Side-chain swaps in a minibinder against a cytokinin riboside phosphoribohydrolase

The target was cytokinin riboside 5'-monophosphate phosphoribohydrolase from Methanobacteriaceae, possibly a single domain of it.

Target sequence: MKICLYGAGSKNIAEKYKKEAYELGKEIAKRNHQLVYGGGDTGIMGATSRGVIDNGGKVLGIAPEWMTDYEGLCKDCSRFIHTKTMDDRKTLFLKHSDAFIVAPGGIGTLDEFFEILTLRRLERHDKKIVIFNSHGFYNHLLSMMDFLFNEKVLVDNIYDMFHVANSIDEVFKYLED

Starting sequence of the 63-residue binder: GKSAEYFRLERQWYEVYYQLVDTPGLSGAERDRLDARQDELDRQMEEALERDAREDAARRARQ

Here is the predicted structure of the unmutated complex.
Amino acid sequence: MKICLYGAGSKNIAEKYKKEAYELGKEIAKRNHQLVYGGGDTGIMGATSRGVIDNGGKVLGIAPEWMTDYEGLCKDCSRFIHTKTMDDRKTLFLKHSDAFIVAPGGIGTLDEFFEILTLRRLERHDKKIVIFNSHGFYNHLLSMMDFLFNEKVLVDNIYDMFHVANSIDEVFKYLED
Amino acid sequence: GKSAEYFRLERQWYEVYYQLVDTPGLSGAERDRLDARQDELDRQMEEALERDAREDAARRARQ
């Protein structure tokens, strides 16, 4: 399947998250899946794509045209699509993917998670969404979502629309079910 | 490496992409046709990548 990864590009994210992201990428390749992602060569994005590429897997990178003037894009992707806008990039992530992994990341990763979750809530797709809770990275996000649920601003079945995985094996158990 | 066929398909893919994003007043039917053509180009590019990889592997094995 084609698996979209959302994750940090920052070099400064802790090594434990990058090491586990590399292993996630290795498993994507070994299980004969393909990676779709934002094209970055650092942080979680870089670690995951390197894990896939080093193990013979296919990678589709998607990034705006204006990012070609900046360093930090993967040059070893099997295919790279350059878009005019960030909105087109988000549309192509959905179009080219069968499932989504939300790996450790910041505001951009959360933006991508909430968009794809909202689109699933609105029945614009029924694709699987997994929060990869590497080393408990998302425990505070999940507590915030519990608060919003208790404040009655989330639909009753919101927790049916994504899965929280605490290990790589759990990610693939859910995605391959 | 990617073949000349891959780059030919890629050019056609971008021609369709820019028609989708830059053409004012596209009808629903025109959009559907362009989407379907883009989907077919995506499929052909994936096949070209797989063929190119097999040819590179075969070439390396002969050397």

Every structure and outcome here reflects a computer prediction of the interface, not a laboratory measurement.

Swapping Glu46 to Trp in the binder's second helix produced tighter predicted binding than the starting design. The glutamate had made no lasting contact, whereas the tryptophan lay against the target's Gln34, Lys58, Leu60, Ser78 and Arg79, and binder Glu50 also settled against Lys58. The broad indole ring probably suited this largely β-strand surface, where leucine and the hydrocarbon stems of lysine and arginine offered nonpolar area to cover. This variant became the incumbent, the design to beat.

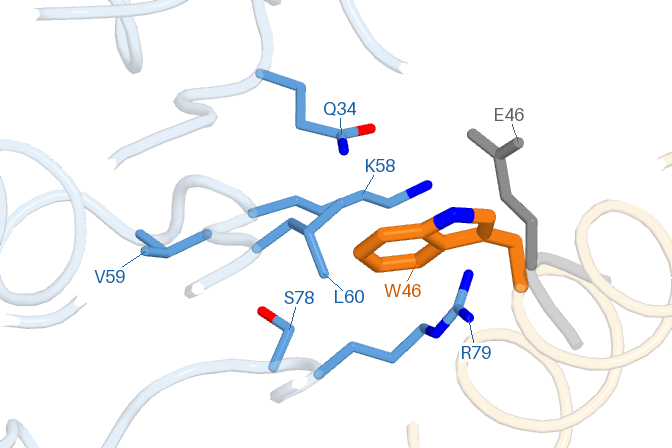
Glu46 to Trp near target Gln34, Lys58, Leu60, Ser78 and Arg79, with the old side chain gray, the new one orange and target residues blue. Here and below, any dashes link polar atoms that lie close in one sampled model; the text follows the consensus of the predictions, so the two can differ.

The effect of Asp42 to Glu, also in the second helix, was to reduce predicted binding sharply. Like the aspartate, the glutamate formed a salt bridge with target Arg79, and it added a hydrogen bond and packing with target His96. These contacts did not explain the loss. The incumbent stayed.

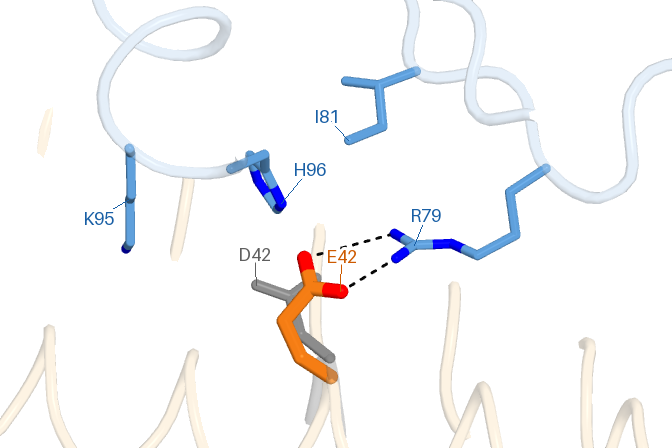
Asp42 to Glu beside target Arg79 and His96.

All told, the variant with Tyr14 to Phe in the first helix and Gln38 to Arg in the second was predicted to bind far more weakly, and it was dropped. Tyr14 had hydrogen-bonded to the backbone of target His82, and Gln38 to target Lys95, but the variant could not be placed reliably. Phenylalanine lacked the hydroxyl, and arginine would have brought a positive charge near a lysine. Either could have been responsible.

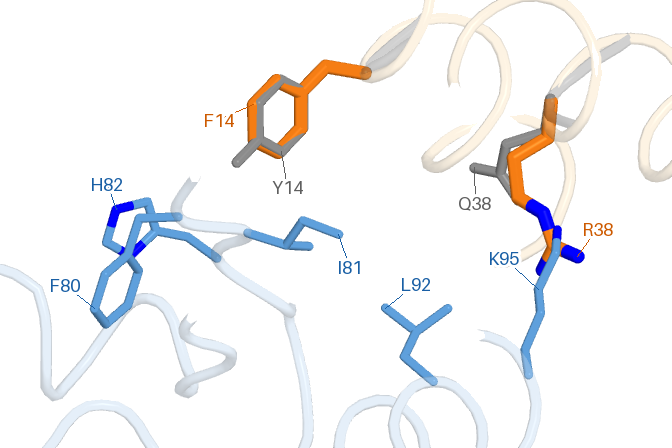
Tyr14 to Phe and Gln38 to Arg, overlaid on the earlier design's pose, with target His82 and Lys95.

A variant combining Tyr17 to Val in the first helix with Asp35 to Ala in the second was likely to bind much less avidly than the incumbent. No dependable binding arrangement emerged, and neither swap was kept. Tyr17 had rested on the target's Thr83 and Asp88 while hydrogen-bonding to Asp88 and the Lys84 backbone, whereas Asp35 had only grazed target Lys95. A short, nonpolar valine seemed the likelier cause, though it was not tested alone.

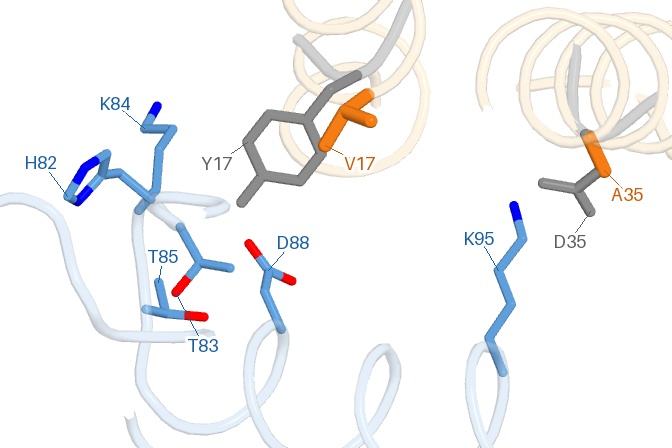
Tyr17 to Val and Asp35 to Ala, overlaid on the earlier design's pose, with target Thr83, Lys84, Asp88 and Lys95.

Tyr14 to His in the binder gave much looser predicted binding and was discarded. The hydrogen bond to the backbone of target His82 disappeared, and the histidine merely brushed Phe80, Ile81 and His82 on that strand. Histidine can form hydrogen bonds, but it probably could not reach as far as the tyrosine hydroxyl.

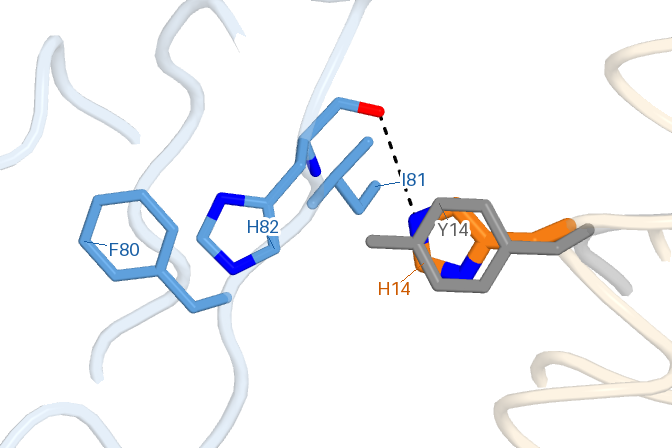
Tyr14 to His beside target Phe80, Ile81 and His82.

What Val21 to Arg and Trp46 to Tyr together did to predicted binding was to lower it greatly, so the incumbent remained. Near the end of the first helix, valine had scarcely reached the target's Lys84 and Asp88. Arginine leaned on the former and formed a salt bridge with the latter, and binder Trp13 gained contact with target Leu92. However, binder Asp22 lost its salt bridge to Lys84, and Tyr46 only skimmed the surface that tryptophan had covered. The smaller ring plausibly contributed, but the swaps were not separated.

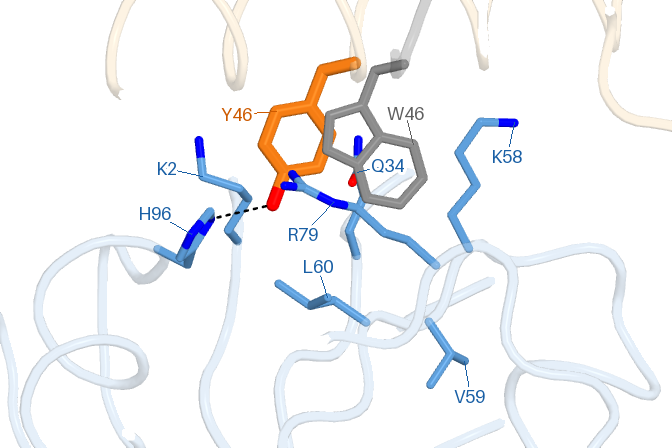
Trp46 to Tyr near target Gln34, Lys58, Leu60 and Arg79.

Overall, the variant with Tyr14 to Arg and Val21 to Leu bound far more weakly in the prediction and was set aside. Leucine made firmer contact with target Lys84 than valine had, but the flexible arginine found no stable partner in place of the target's His82 backbone. Losing that hydrogen bond may have outweighed anything leucine offered.

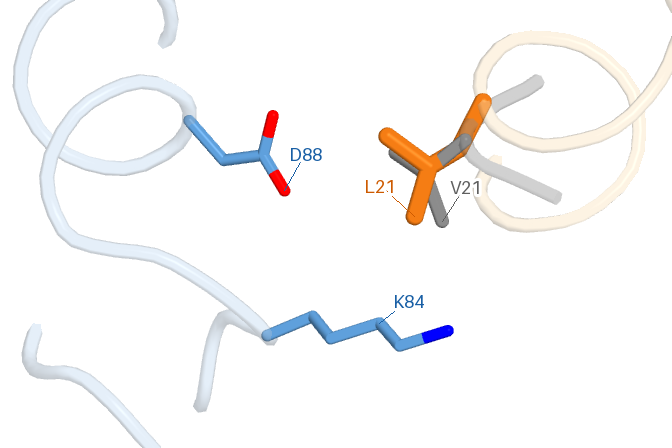
Val21 to Leu beside target Lys84 and Asp88.

The Tyr17 to His variant was expected to bind about as well as the incumbent. Histidine kept a hydrogen bond and packing with target Asp88, gave up the contacts with Thr83 and the Lys84 backbone, and met Leu92 on the target helix, as did binder Trp13. A smaller polar ring apparently sufficed here, perhaps because the new packing offset the losses. With no clear gain, Tyr17 was retained.

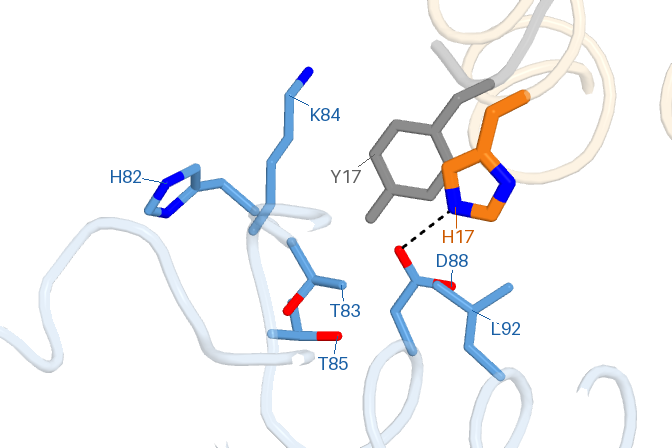
Tyr17 to His among target Thr83, Lys84, Asp88 and Leu92.

Met45 to Leu and Leu49 to Tyr, both in the second helix, yielded tighter predicted binding. Leu45 lay against target Arg79 much as methionine had. Leu49 had made only glancing contact with the target's Ser78 and Arg79, while tyrosine rested on Lys58 and Ser78 and hydrogen-bonded to the serine. Binder Glu50 ceased to pack against Lys58. The added ring was a plausible source of the gain, although neither swap was isolated. Both passed into the new incumbent.

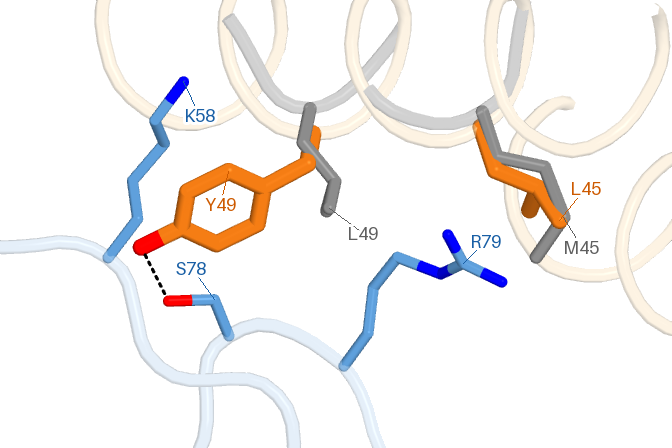
Met45 to Leu and Leu49 to Tyr with target Lys58, Ser78 and Arg79.

The effect of Trp46 to Asp was to reduce predicted binding, and tryptophan was kept. Aspartate hardly reached target Lys58 and left the rest of the patch uncovered. Binder Tyr6 and Leu45 also lost their packing on target Arg79, and binder Tyr49 its hydrogen bond to target Ser78. Despite the positive charges nearby, this site seemed to reward coverage more than an opposite charge.

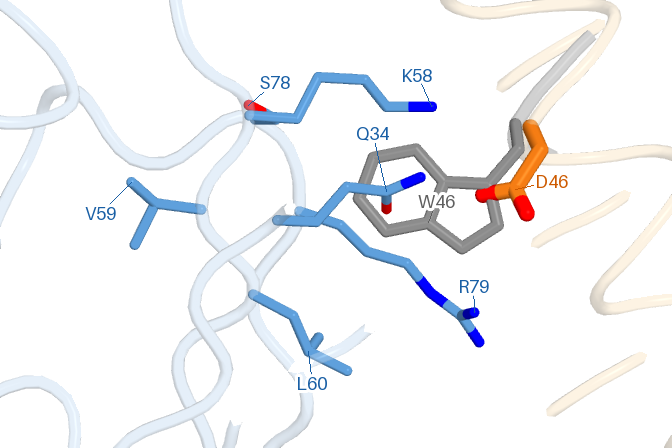
Trp46 to Asp near target Gln34, Lys58, Leu60, Ser78 and Arg79.

Taken together, Val21 to Phe and Asp22 to His gave a variant predicted to bind more strongly. Where valine had made little contact, phenylalanine lay across Asp88, Thr91 and Leu92 of the target helix. His22 traded the aspartate's salt bridge with target Lys84 for packing on that lysine and a hydrogen bond to Asp88. Binder Trp13 also reached target Leu92, and binder Asp35 formed a salt bridge with target Lys95. Fuller coverage of the helix probably helped, though the credit could not be divided. This variant became the incumbent.

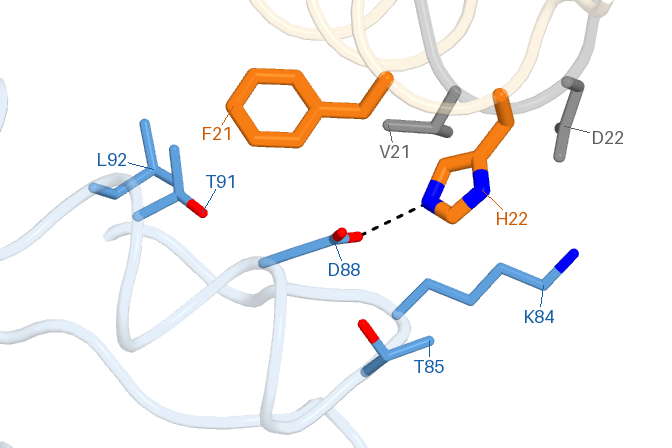
Val21 to Phe and Asp22 to His with target Lys84, Asp88, Thr91 and Leu92.

The variant with Trp13 to Phe in the first helix and Tyr49 to Met in the second was likely to bind far less avidly, and it was not adopted. Phe13 kept contact with target Ile81 but lost Leu92, while Met49 kept target Ser78 but lost Lys58. Binder Gln38 exchanged its hydrogen bond to target Lys95 for simple packing, and binder Tyr17 and Asp42 gained contact with target Leu92 and His96, respectively. Both swaps removed ring surface, which may have cost more than these adjustments recovered.

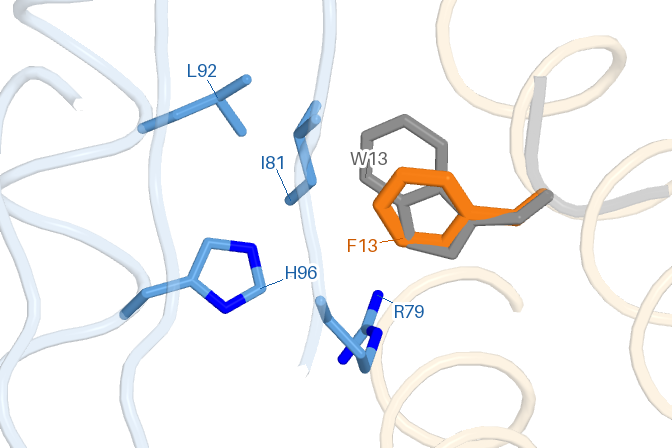
Trp13 to Phe near target Ile81 and Leu92.

Tyr14 to Trp, compared with the incumbent, produced much looser predicted binding and was rejected. No trustworthy model of the complex was obtained. Tryptophan is bulkier than tyrosine and holds its hydrogen-bond donor in a different place, so it presumably could not reproduce the link to the target's His82 backbone.

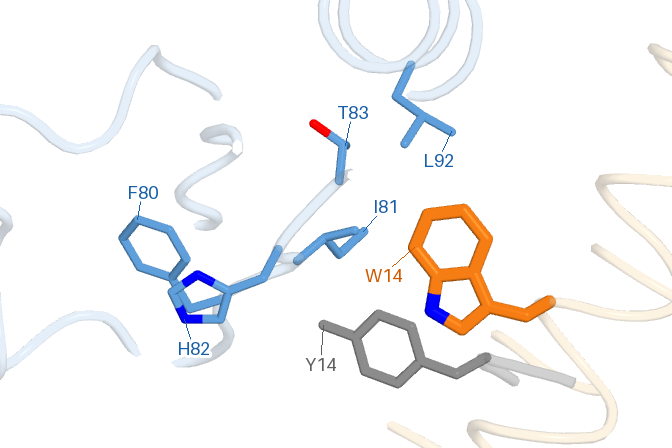
Tyr14 to Trp near target Phe80, Ile81 and His82.

What Tyr49 to Phe and Glu50 to Asp did to predicted binding was essentially nothing, and the incumbent stood. Phenylalanine covered the target's Lys58 and Ser78 as tyrosine had, and aspartate preserved the salt bridge to Lys58, although binder Trp46 slipped off target Leu60. This suggested that the hydroxyl at position 49 was dispensable and that either acid could serve at position 50.

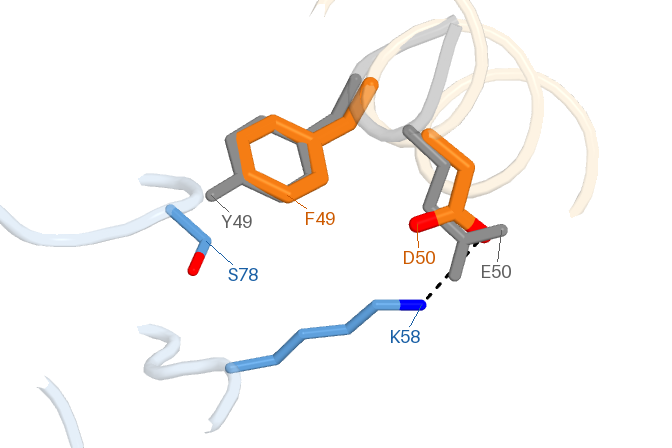
Tyr49 to Phe and Glu50 to Asp beside target Lys58 and Ser78.

All told, the variant with Glu10 to Lys in the first helix and Asp42 to Glu was predicted to bind far more weakly and went no further. Glu10 had only grazed target Phe80, Asp42 had paired with target Arg79, and the variant's position on the target was left uncertain. Since Glu42 had already fared badly alone, little could be concluded about the charge reversal at position 10.

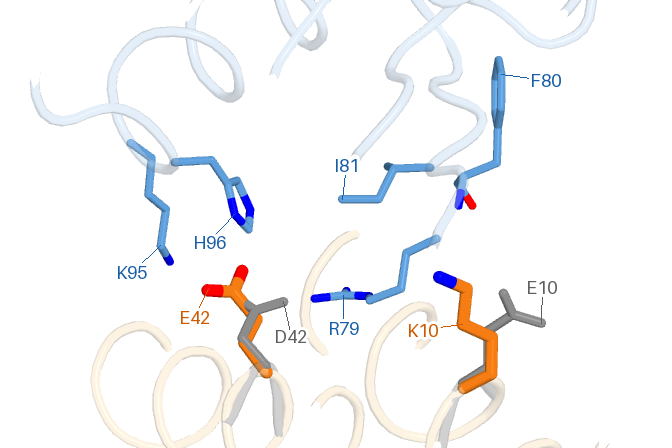
Glu10 to Lys and Asp42 to Glu, overlaid on the earlier design's pose, with target Arg79 and Phe80.

The Asp42 to Val variant was expected to bind much less avidly than the incumbent, which was retained. Valine could not form the salt bridge to target Arg79, and no reliable docking was found. Together with the glutamate result, this suggested that both the charge and the short reach of aspartate mattered.

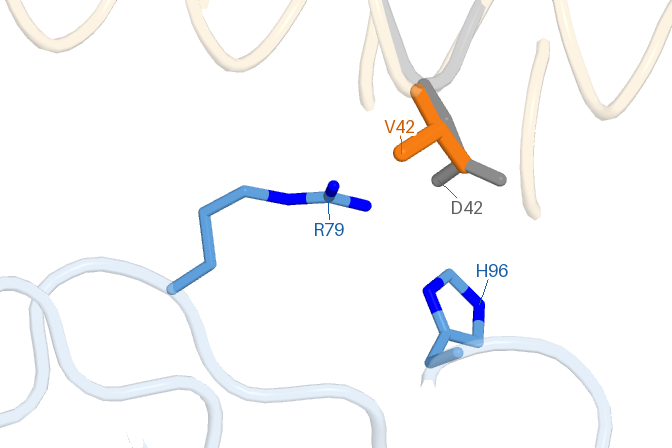
Asp42 to Val, overlaid on the earlier design's pose, with target Arg79 and His96.

Tyr17 to Lys and Phe21 to Arg in the binder resulted in far looser predicted binding, and neither was carried forward. Both new side chains formed salt bridges with target Asp88, but the rings' contacts with the target's Thr83, Lys84, Thr91 and Leu92 vanished. Binder His22 lost its hold on Lys84 and Asp88, and binder Asp35 its bridge to Lys95. Crowding flexible positive charges around one aspartate appeared a poor substitute for ring packing.

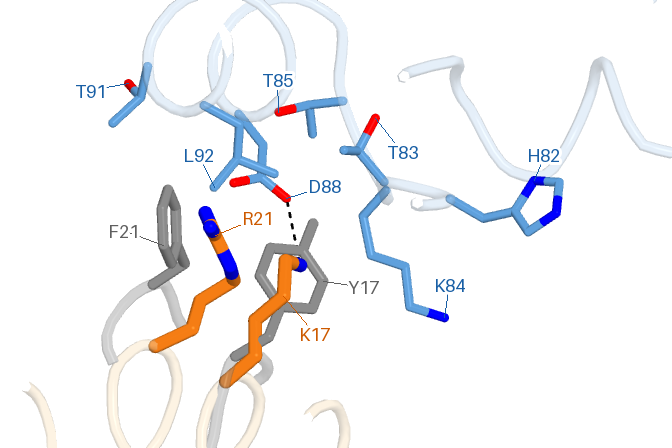
Tyr17 to Lys and Phe21 to Arg among target Thr83, Lys84, Asp88, Thr91 and Leu92.

The joint effect of Tyr17 to Trp and Asp42 to Glu was to reduce predicted binding severely, leaving the incumbent in place. The variant had no convincing bound arrangement, so neither the hydrogen bonds around target Asp88 nor the bridge to target Arg79 could be assessed. Glu42 might have accounted for the loss by itself, leaving the effect of Trp17 unknown.

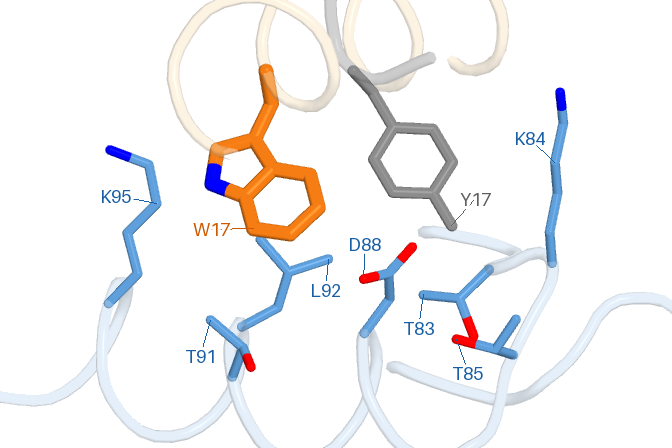
Tyr17 to Trp near target Thr83, Lys84, Asp88 and Leu92.

The best design overall carried Val21 to Phe, Asp22 to His, Met45 to Leu, Glu46 to Trp and Leu49 to Tyr. It was predicted to bind far better than the starting design, with a confidently modelled interface.

Final binder sequence: GKSAEYFRLERQWYEVYYQLFHTPGLSGAERDRLDARQDELDRQLWEAYERDAREDAARRARQ

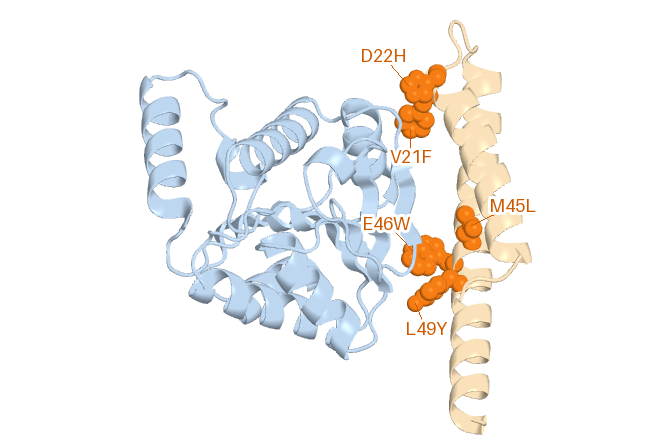
The whole final complex, with the target pale blue, the binder pale orange and side chains that differ from the start as orange spheres.

The predictions favored a binder that combined broad aromatic cover with precisely placed polar groups. On its second helix, they favored tryptophan at position 46 over the target's Gln34, Lys58, Leu60, Ser78 and Arg79, accompanied by leucine at 45, tyrosine or phenylalanine at 49, and an acid at 50 facing Lys58. Position 42 called for aspartate opposite target Arg79. Binder Asp35, Gln38 and Asp39 engaged target Lys95, though none was tested alone.

On the first helix, the predictions favored tyrosine at position 14 for the target's His82 backbone, and tyrosine or histidine at 17 for target Asp88. The best design also had tryptophan at 13 against target Ile81 and Leu92, and the pair of Phe21 and His22 over the target's Lys84, Asp88, Thr91 and Leu92. The predictions argued against replacing Tyr14 or Asp42, even with close relatives, against shrinking Trp46, and against trading the rings near Asp88 for lysine and arginine, even when that created new salt bridges.